# Substitutions in a minibinder against an IrrE N-terminal-like domain protein

The target is an IrrE N-terminal-like domain-containing protein from the unclassified Microgenomates group, possibly just one domain of it.

Target sequence: MQNARRRAEKILRKYKISTAPINIMKIVKGERLCLVPWSFKGRLEEVYLGDCIGVKKDLPCCQRRELVAHALGHHFLGDGNHCYYATHNHLVLKKQERGAQYFAGFLLIPRALLRKNKKMRPAELADYFCVTEKFVKKRLRLEKALKS

Starting minibinder, 94 residues: MSEEERRLREAFGTAAYLLKEVYANAGEDKRGFEILTRAIIRNLAREAAEILGGRIDKELIRRVLEEKLIERGLSEKNRDEIIRKFMEEIEKLE

The predicted pose of the binder on its target:
Amino acid sequence: MQNARRRAEKILRKYKISTAPINIMKIVKGERLCLVPWSFKGRLEEVYLGDCIGVKKDLPCCQRRELVAHALGHHFLGDGNHCYYATHNHLVLKKQERGAQYFAGFLLIPRALLRKNKKMRPAELADYFCVTEKFVKKRLRLEKALKS
Amino acid sequence: MSEEERRLREAFGTAAYLLKEVYANAGEDKRGFEILTRAIIRNLAREAAEILGGRIDKELIRRVLEEKLIERGLSEKNRDEIIRKFMEEIEKLE
């Protein structure tokens, strides 16, 4: 969890990103990753392939942003030789998957910006960061764990 | 079955699933198709080499790949294309 947070903060500094909603495409382009929208038919929503990210077409913007941030988690926290994919309710690797999920949370909802907006309700935070309310609630649980 | 063979079958099954999903819409976007298929195949070759530890049993990996592609229902034409490209990537790792 702390490793994922520190890495997300480092990447945001590298790309000089300090405002919400987080410009994840600046990171994707800066890492020279090719984002490929694709009409996956089954439960497959995302695949991280090392030098490209396949993402299901026609997902709501907030869900797409969450999947891309998750793929970036595998990109930055992985050892560079792994193929990862996300399906609805499917896990690729348990240890690395948890780290990638934490990374996505800290990347899309940075701690510094969350603290500046701590009076906002979860629905307001979701709008502010352009993520789902479910994603906000997961991120708030992580913040609680950091404080204890 | 050895632990190495078990890991190969899991990796190749995953790759065959992904390739079936991409090949199902091969005409949608020619560039996207090429990018995705190349990336899946390249990553599978790297993973096979990691699992086998540098001595690559080409007959084994070819047979396992073909088996998994048949299980996923890819056509003979598509399987032959995938296997040819996969073996090319394997050759680059030697």

The binder presents its first two helices and their connecting loop to a patch of target strands and loops. There the target offers nonpolar side chains (Val36, Trp38, Leu44, Val47, Leu49, Cys52), the ring of Tyr85, backbone hydrogen-bonding groups from Ser39 to Gly42, and a loop carrying Asn81, His82 and Cys83. All structures and binding effects here come from a computer model's assessment of the interface, not from measurement.

Each mutant is built on and compared with the baseline, meaning the best design so far.

## Glu21Tyr + Phe33His

Binder Glu21, in helix 1, hydrogen-bonds to the backbone of target Lys41 and Gly42 and rests against Leu44. Binder Phe33, in helix 2, lies on target Trp38. Predicted affinity decreases sharply. The histidine still meets Trp38, but the tyrosine only leans on Lys41. The lost hydrogen bonds are a plausible cost, though either substitution could be responsible.

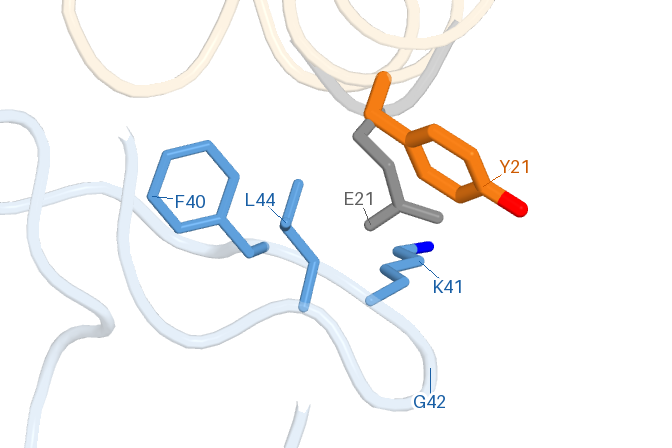
Glu21Tyr beside target Lys41, Gly42 and Leu44, with the old side chain gray, the new one orange and target residues blue. Only one of the repeated predictions is pictured each time, with dashes for its possible hydrogen bonds; the discussion ignores those that don't recur across predictions.

## Glu21Lys + Glu28Ser

Glu21 now changes along with the binder's loop residue Glu28, which hydrogen-bonds to target Ser39 and forms a salt bridge with Lys57. This mutant is a poorer predicted binder. The lysine keeps the contacts with target Lys41 and Leu44 but drops Gly42, and the serine finds no lasting partner. Thinner polar bonding probably contributes.

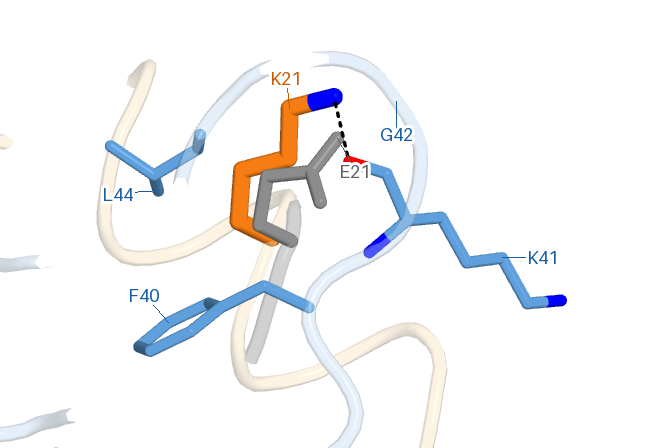
Glu21Lys with target Phe40, Lys41, Gly42 and Leu44.

## Glu28Ile + Leu36Phe

Binder Leu36, in helix 2, sits against target Val36 and Trp38, while Glu28 makes the polar contacts just described. The result is a large decrease in predicted affinity. The phenylalanine additionally reaches target Phe40, Leu49, Cys52 and Gly54, but the isoleucine holds nothing, and binder Glu21 loses its bond to target Gly42. Touching more residues need not mean fitting better, and the ring may crowd the site.

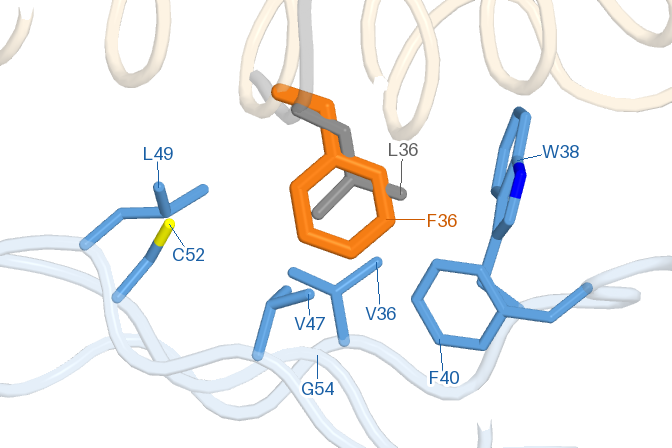
Leu36Phe among target Val36, Trp38, Phe40, Leu49 and Cys52.

## Asp29Ile + Gly32Ser

Binder Asp29, in the loop, and Gly32, in helix 2, both graze target Trp38, and the glycine also brushes Val36. The mutant is a much poorer predicted binder. The serine now rests on Trp38, while the isoleucine remains marginal. These contacts do not explain the drop.

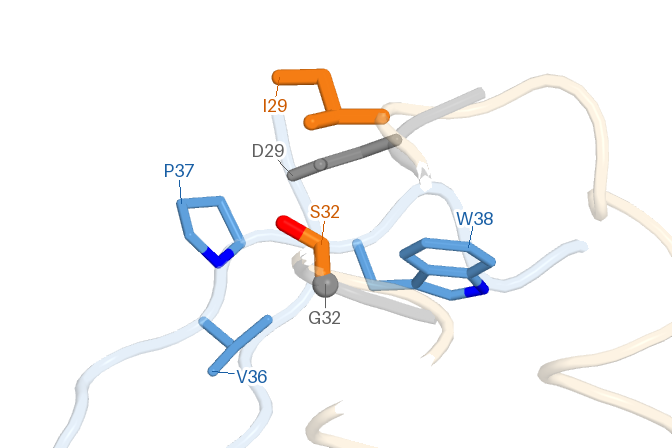
Gly32Ser and Asp29Ile near target Val36, Pro37 and Trp38.

## Glu21Trp + Asn25Asp

Binder Asn25 lies against target Trp38 and hydrogen-bonds to the Ser39 backbone, one helical turn beyond the backbone-binding Glu21. Predicted affinity falls steeply. The aspartate gains a salt bridge to target Lys41 but loses the Ser39 bond, and the tryptophan merely rests on Lys41. Binder Leu18 also leaves target Leu44 and Tyr85. As with tyrosine, a ring at position 21 seems a poor trade for glutamate's hydrogen bonds.

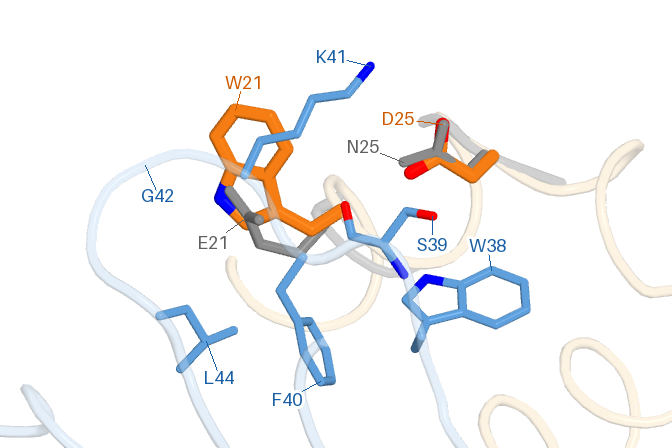
Glu21Trp and Asn25Asp along target Trp38 to Gly42 and Leu44.

## Leu36Thr + Ala39Asn

In helix 2, binder Leu36 covers target Val36 and Trp38, and binder Ala39 touches target Leu49. This is a far poorer predicted binder. The model cannot place it reliably, so new contacts cannot be read. Polar groups facing a nonpolar patch would likely give up water without finding replacement hydrogen bonds.

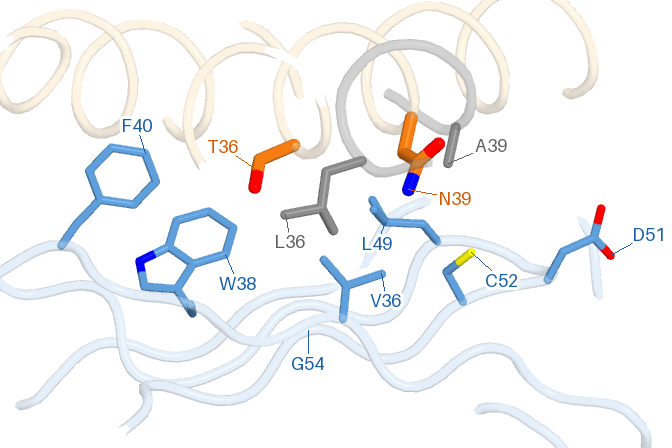
Leu36Thr and Ala39Asn with target Val36, Trp38 and Leu49.

## Leu18Lys + Glu50Tyr

Binder Leu18, in helix 1, nestles among target Leu44, Val47 and Tyr85. Binder Glu50, in helix 2, just reaches target Asn81. Predicted affinity decreases greatly, and the binder shifts on the target. The lysine retains only Val47, and the tyrosine lands on Tyr85. Placing a charge in a hydrophobic cluster is the likely problem.

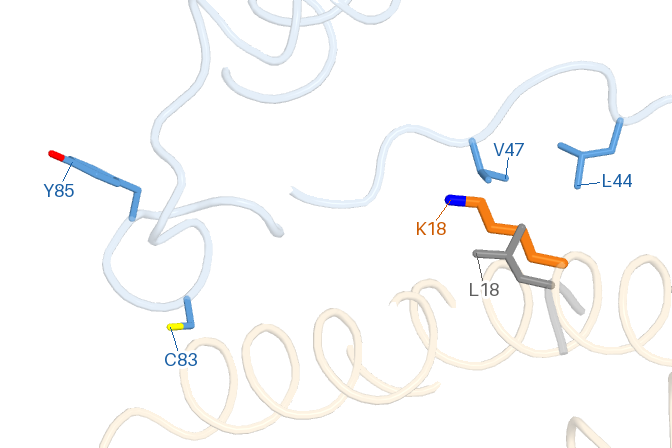
Leu18Lys beside target Leu44, Val47, Cys83 and Tyr85.

## Val22Ala + Phe33Tyr

Binder Val22 and Phe33 press on target Trp38 from different helices. Changing both gives a much poorer predicted binder. The tyrosine keeps that contact and adds a hydrogen bond to the target's Ser39 backbone, but the alanine hardly reaches Trp38, and binder Asn25 comes off it too. Looser packing around the indole may outweigh the new bond.

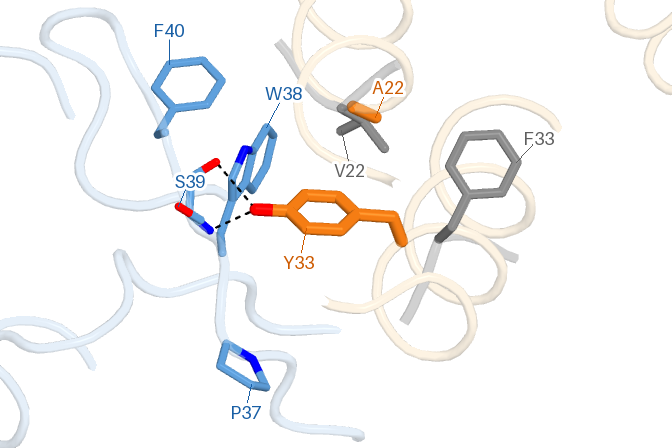
Phe33Tyr and Val22Ala around target Trp38 and Ser39.

## Glu28Thr + Glu50Lys

Binder Glu28 engages target Ser39 and Lys57, whereas binder Glu50 only skims target Asn81. Predicted affinity is essentially unchanged, and the starting design remains the baseline. Both new side chains make only glancing contacts. Glu28's salt bridge therefore looks dispensable, which suggests that its partner substitutions mattered more in the earlier Glu28 mutants.

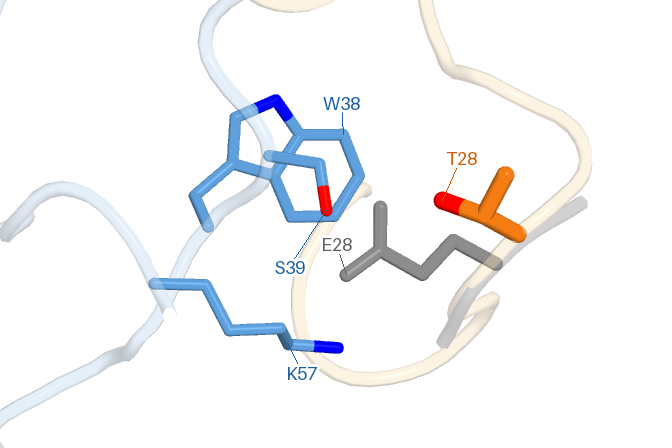
Glu28Thr with target Trp38, Ser39 and Lys57.

## Leu18Ile + Asn43Met

Binder Leu18 contacts target Leu44, Val47 and Tyr85. Binder Asn43, in helix 2, hydrogen-bonds to the backbone of target Leu49 and touches Cys83. The mutant is a better predicted binder and becomes the baseline.

The isoleucine exchanges Leu44 for Leu49, and the methionine stretches across target Leu49, Gly50, Asn81, His82 and Cys83. Elsewhere, binder Glu10 gains a salt bridge with target Lys94, and binder Leu36 and Glu47 reach target Leu49 and Asn81, respectively. Fuller packing around Leu49 plausibly repays the lost hydrogen bond, although neither substitution is tested alone.

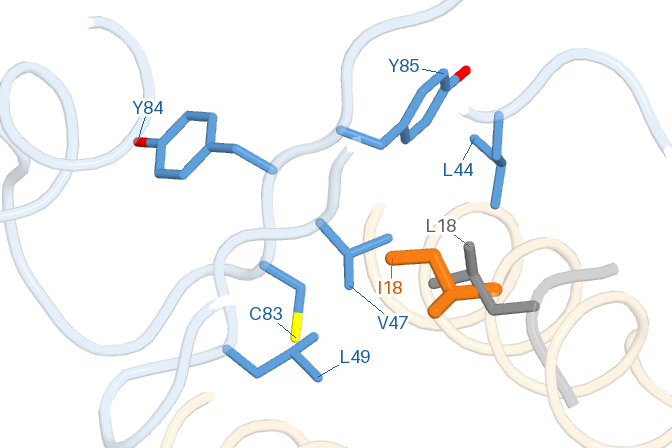
Leu18Ile among target Leu44, Val47, Leu49 and Tyr85.

## Asn25Gly + Glu94Gln

In this baseline, binder Asn25 touches target Trp38 and Lys41 and bonds to the Ser39 backbone. The binder's last residue, Glu94, has no persistent target contact. Predicted affinity increases, so both substitutions carry forward.

The glycine makes only faint contacts and the glutamine stays free, but binder Val22 gains a backbone hydrogen bond to target Trp38. Removing a side chain may let helix 1 settle closer, though the charge change at position 94 could also contribute.

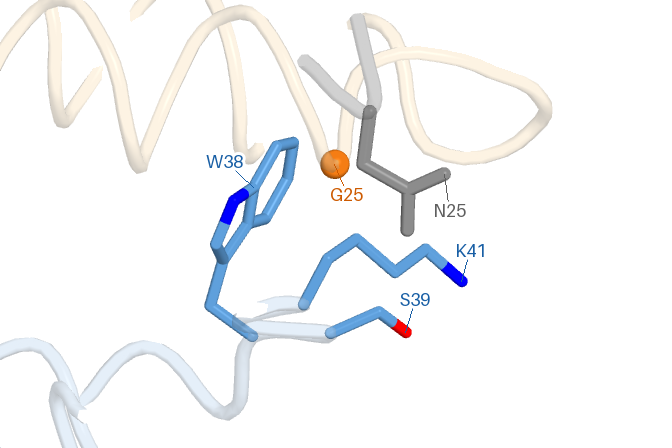
Asn25Gly next to target Trp38, Ser39 and Lys41.

## Arg46Leu + Glu50Ala

Binder Arg46, in helix 2, leans on target Asn81, which binder Glu50 only grazes. Predicted affinity holds about level, and the pair is not kept. The leucine preserves the Asn81 contact and the alanine has no steady partner, suggesting that neither charge is essential at this edge.

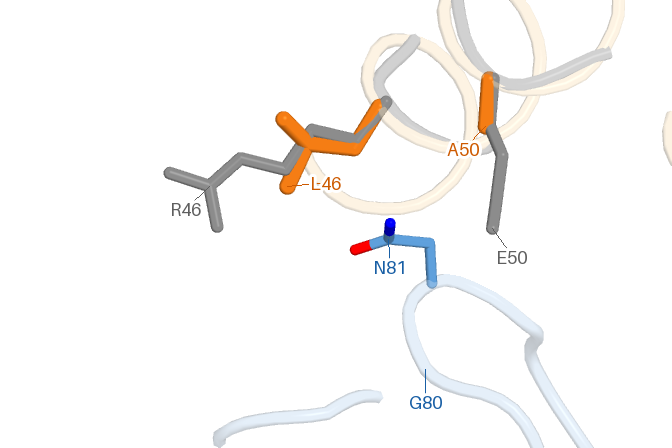
Arg46Leu and Glu50Ala near target Gly80 and Asn81.

## Asp29Asn + Phe33Tyr

Binder Asp29 and Phe33 both now rest on target Trp38. This pair yields a poorer predicted binder. Both replacements still meet Trp38, so the contacts offer no clear reason. The ring's added hydroxyl or an altered loop preference might be involved.

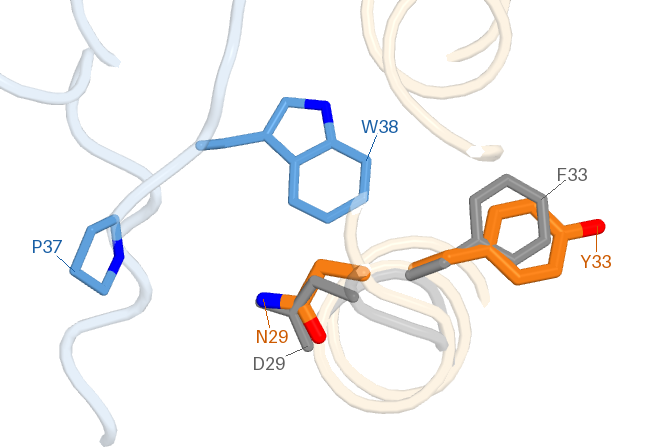
Asp29Asn and Phe33Tyr beside target Pro37 and Trp38.

## Thr14Pro + Val22Tyr

In helix 1, binder Thr14 touches target Tyr85, and binder Val22 holds target Trp38 through packing and a backbone hydrogen bond. Predicted affinity drops a long way. The tyrosine adds target Phe40 but loses the hydrogen bond, and the proline scarcely reaches Tyr85. Proline may distort the helix, and the larger ring may prop it away from the target.

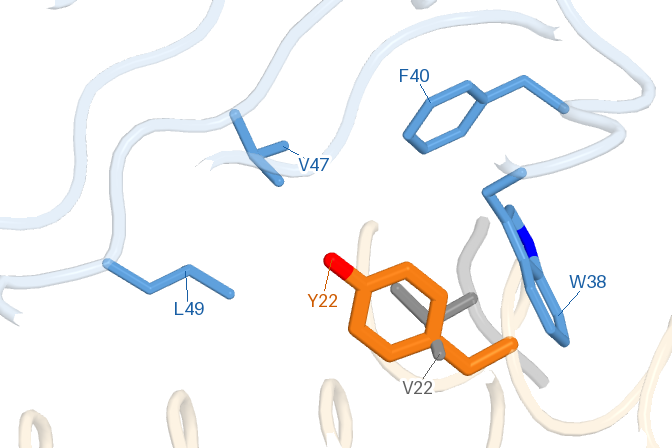
Val22Tyr with target Trp38, Phe40, Val47 and Leu49.

## Ile40Phe + Met43Ile

Binder Ile40 and Met43 share target Leu49, with the methionine extending over Gly50 and Asn81 to Cys83. Predicted affinity decreases. The phenylalanine adds Cys83, but the new isoleucine misses Gly50, and binder residues 18, 36 and 39 all lose Leu49. The reshaped pair probably disturbs the shared packing around that leucine.

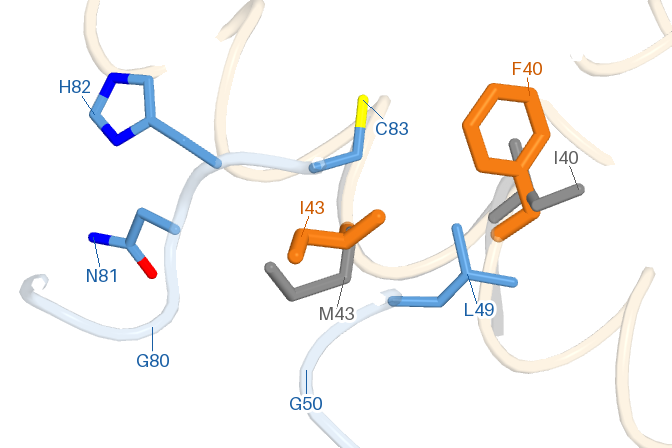
Met43Ile and Ile40Phe by target Leu49, Gly50 and Asn81 to Cys83.

## Glu10Asp + Ile35Val

Binder Glu10, in helix 1, pairs with target Lys94. Binder Ile35, in helix 2, contacts target Cys34, Val36 and Cys52. The mutant is a comparable predicted binder, and the baseline stands. The aspartate loses the salt bridge and the valine keeps only Cys52, so the missing contacts appear to contribute little.

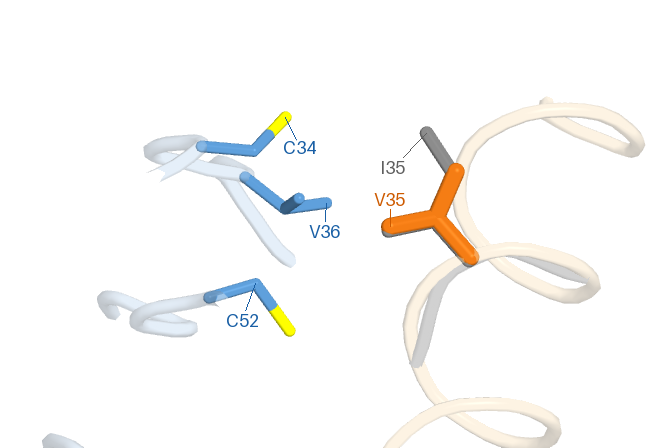
Ile35Val against target Cys34, Val36 and Cys52.

## Phe33Ile + Leu36Ile

Binder Phe33 lies on target Trp38, and binder Leu36 spans target Val36, Trp38 and Leu49. A much poorer predicted binder results. Both isoleucines touch Trp38, but binder positions 36 and 18 lose Leu49. Hydrophobicity alone seems insufficient here: isoleucine branches close to the backbone, which changes its reach and suits a helix less well than leucine's shape.

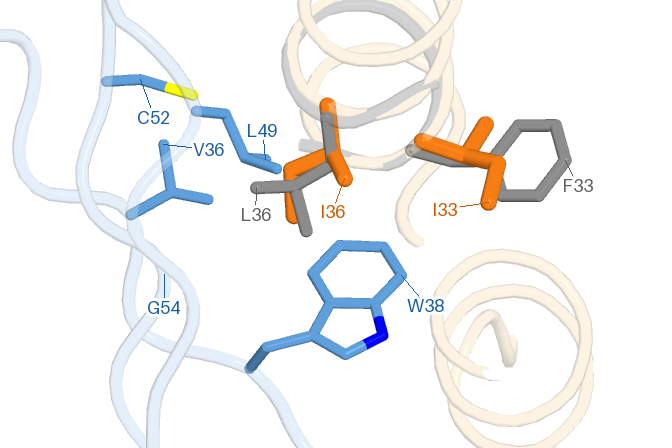
Leu36Ile and Phe33Ile with target Val36, Trp38 and Leu49.

## Gly32Glu + Met43Ser

Binder Gly32 skims target Val36 and Trp38, while binder Met43 bridges target Leu49 and the Asn81 loop. Predicted affinity goes down. The glutamate settles against Val36 and Trp38, but the serine keeps only traces of the methionine's contacts. That lost packing is a likely cause, though crowding at position 32 is also possible.

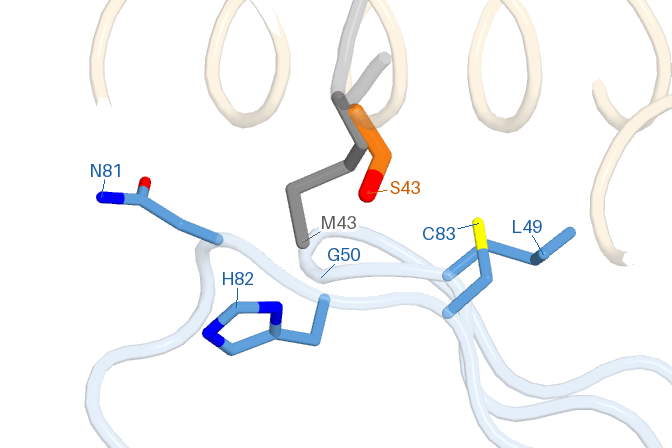
Met43Ser near target Leu49, Gly50, Asn81, His82 and Cys83.

## The final design

The best design carries Leu18Ile + Asn25Gly + Asn43Met + Glu94Gln. It is a far better predicted binder than the start, with a confidently modelled interface.

Final sequence: MSEEERRLREAFGTAAYILKEVYAGAGEDKRGFEILTRAIIRMLAREAAEILGGRIDKELIRRVLEEKLIERGLSEKNRDEIIRKFMEEIEKLQ

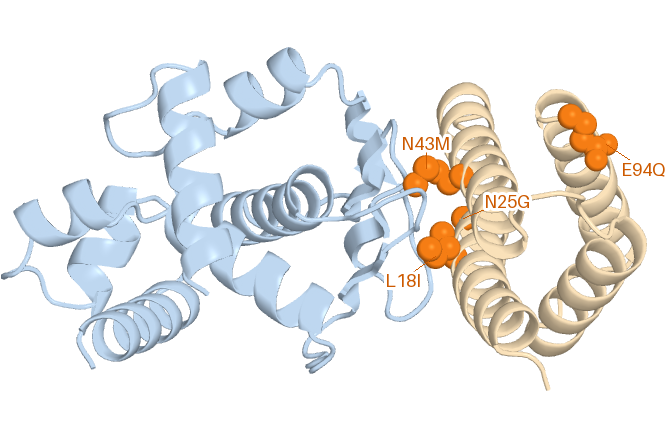
The final complex, with the target pale blue, the binder pale orange and side chains that differ from the start as orange spheres.

## What this target wants from a binder

Because substitutions come in pairs, preferences at single positions are inferences. The predictions favor closely fitted nonpolar packing around target Trp38 and Leu49. At Trp38, that means binder Val22, Phe33 and Leu36, with glycine at 25 and 32 and aspartate at 29 nearby. At Leu49, it means binder Ile18, Leu36, Ala39 and Ile40, plus a long, flexible methionine at 43 that also reaches the target's Asn81 loop.

Among polar contacts, the predictions favor keeping binder Glu21 against the backbone of target Gly42. Binder positions 10, 28, 35, 46 and 50 look more tolerant.

They disfavor aromatic bulk at binder positions 21, 22, 36 and 40, charged or polar replacements at 18, 36 and 39, shorter side chains at 22 and 43, and proline within helix 1. Even conservative replacements of Phe33 and Leu36 accompany lower predicted affinity, so shape appears to matter as much as hydrophobicity.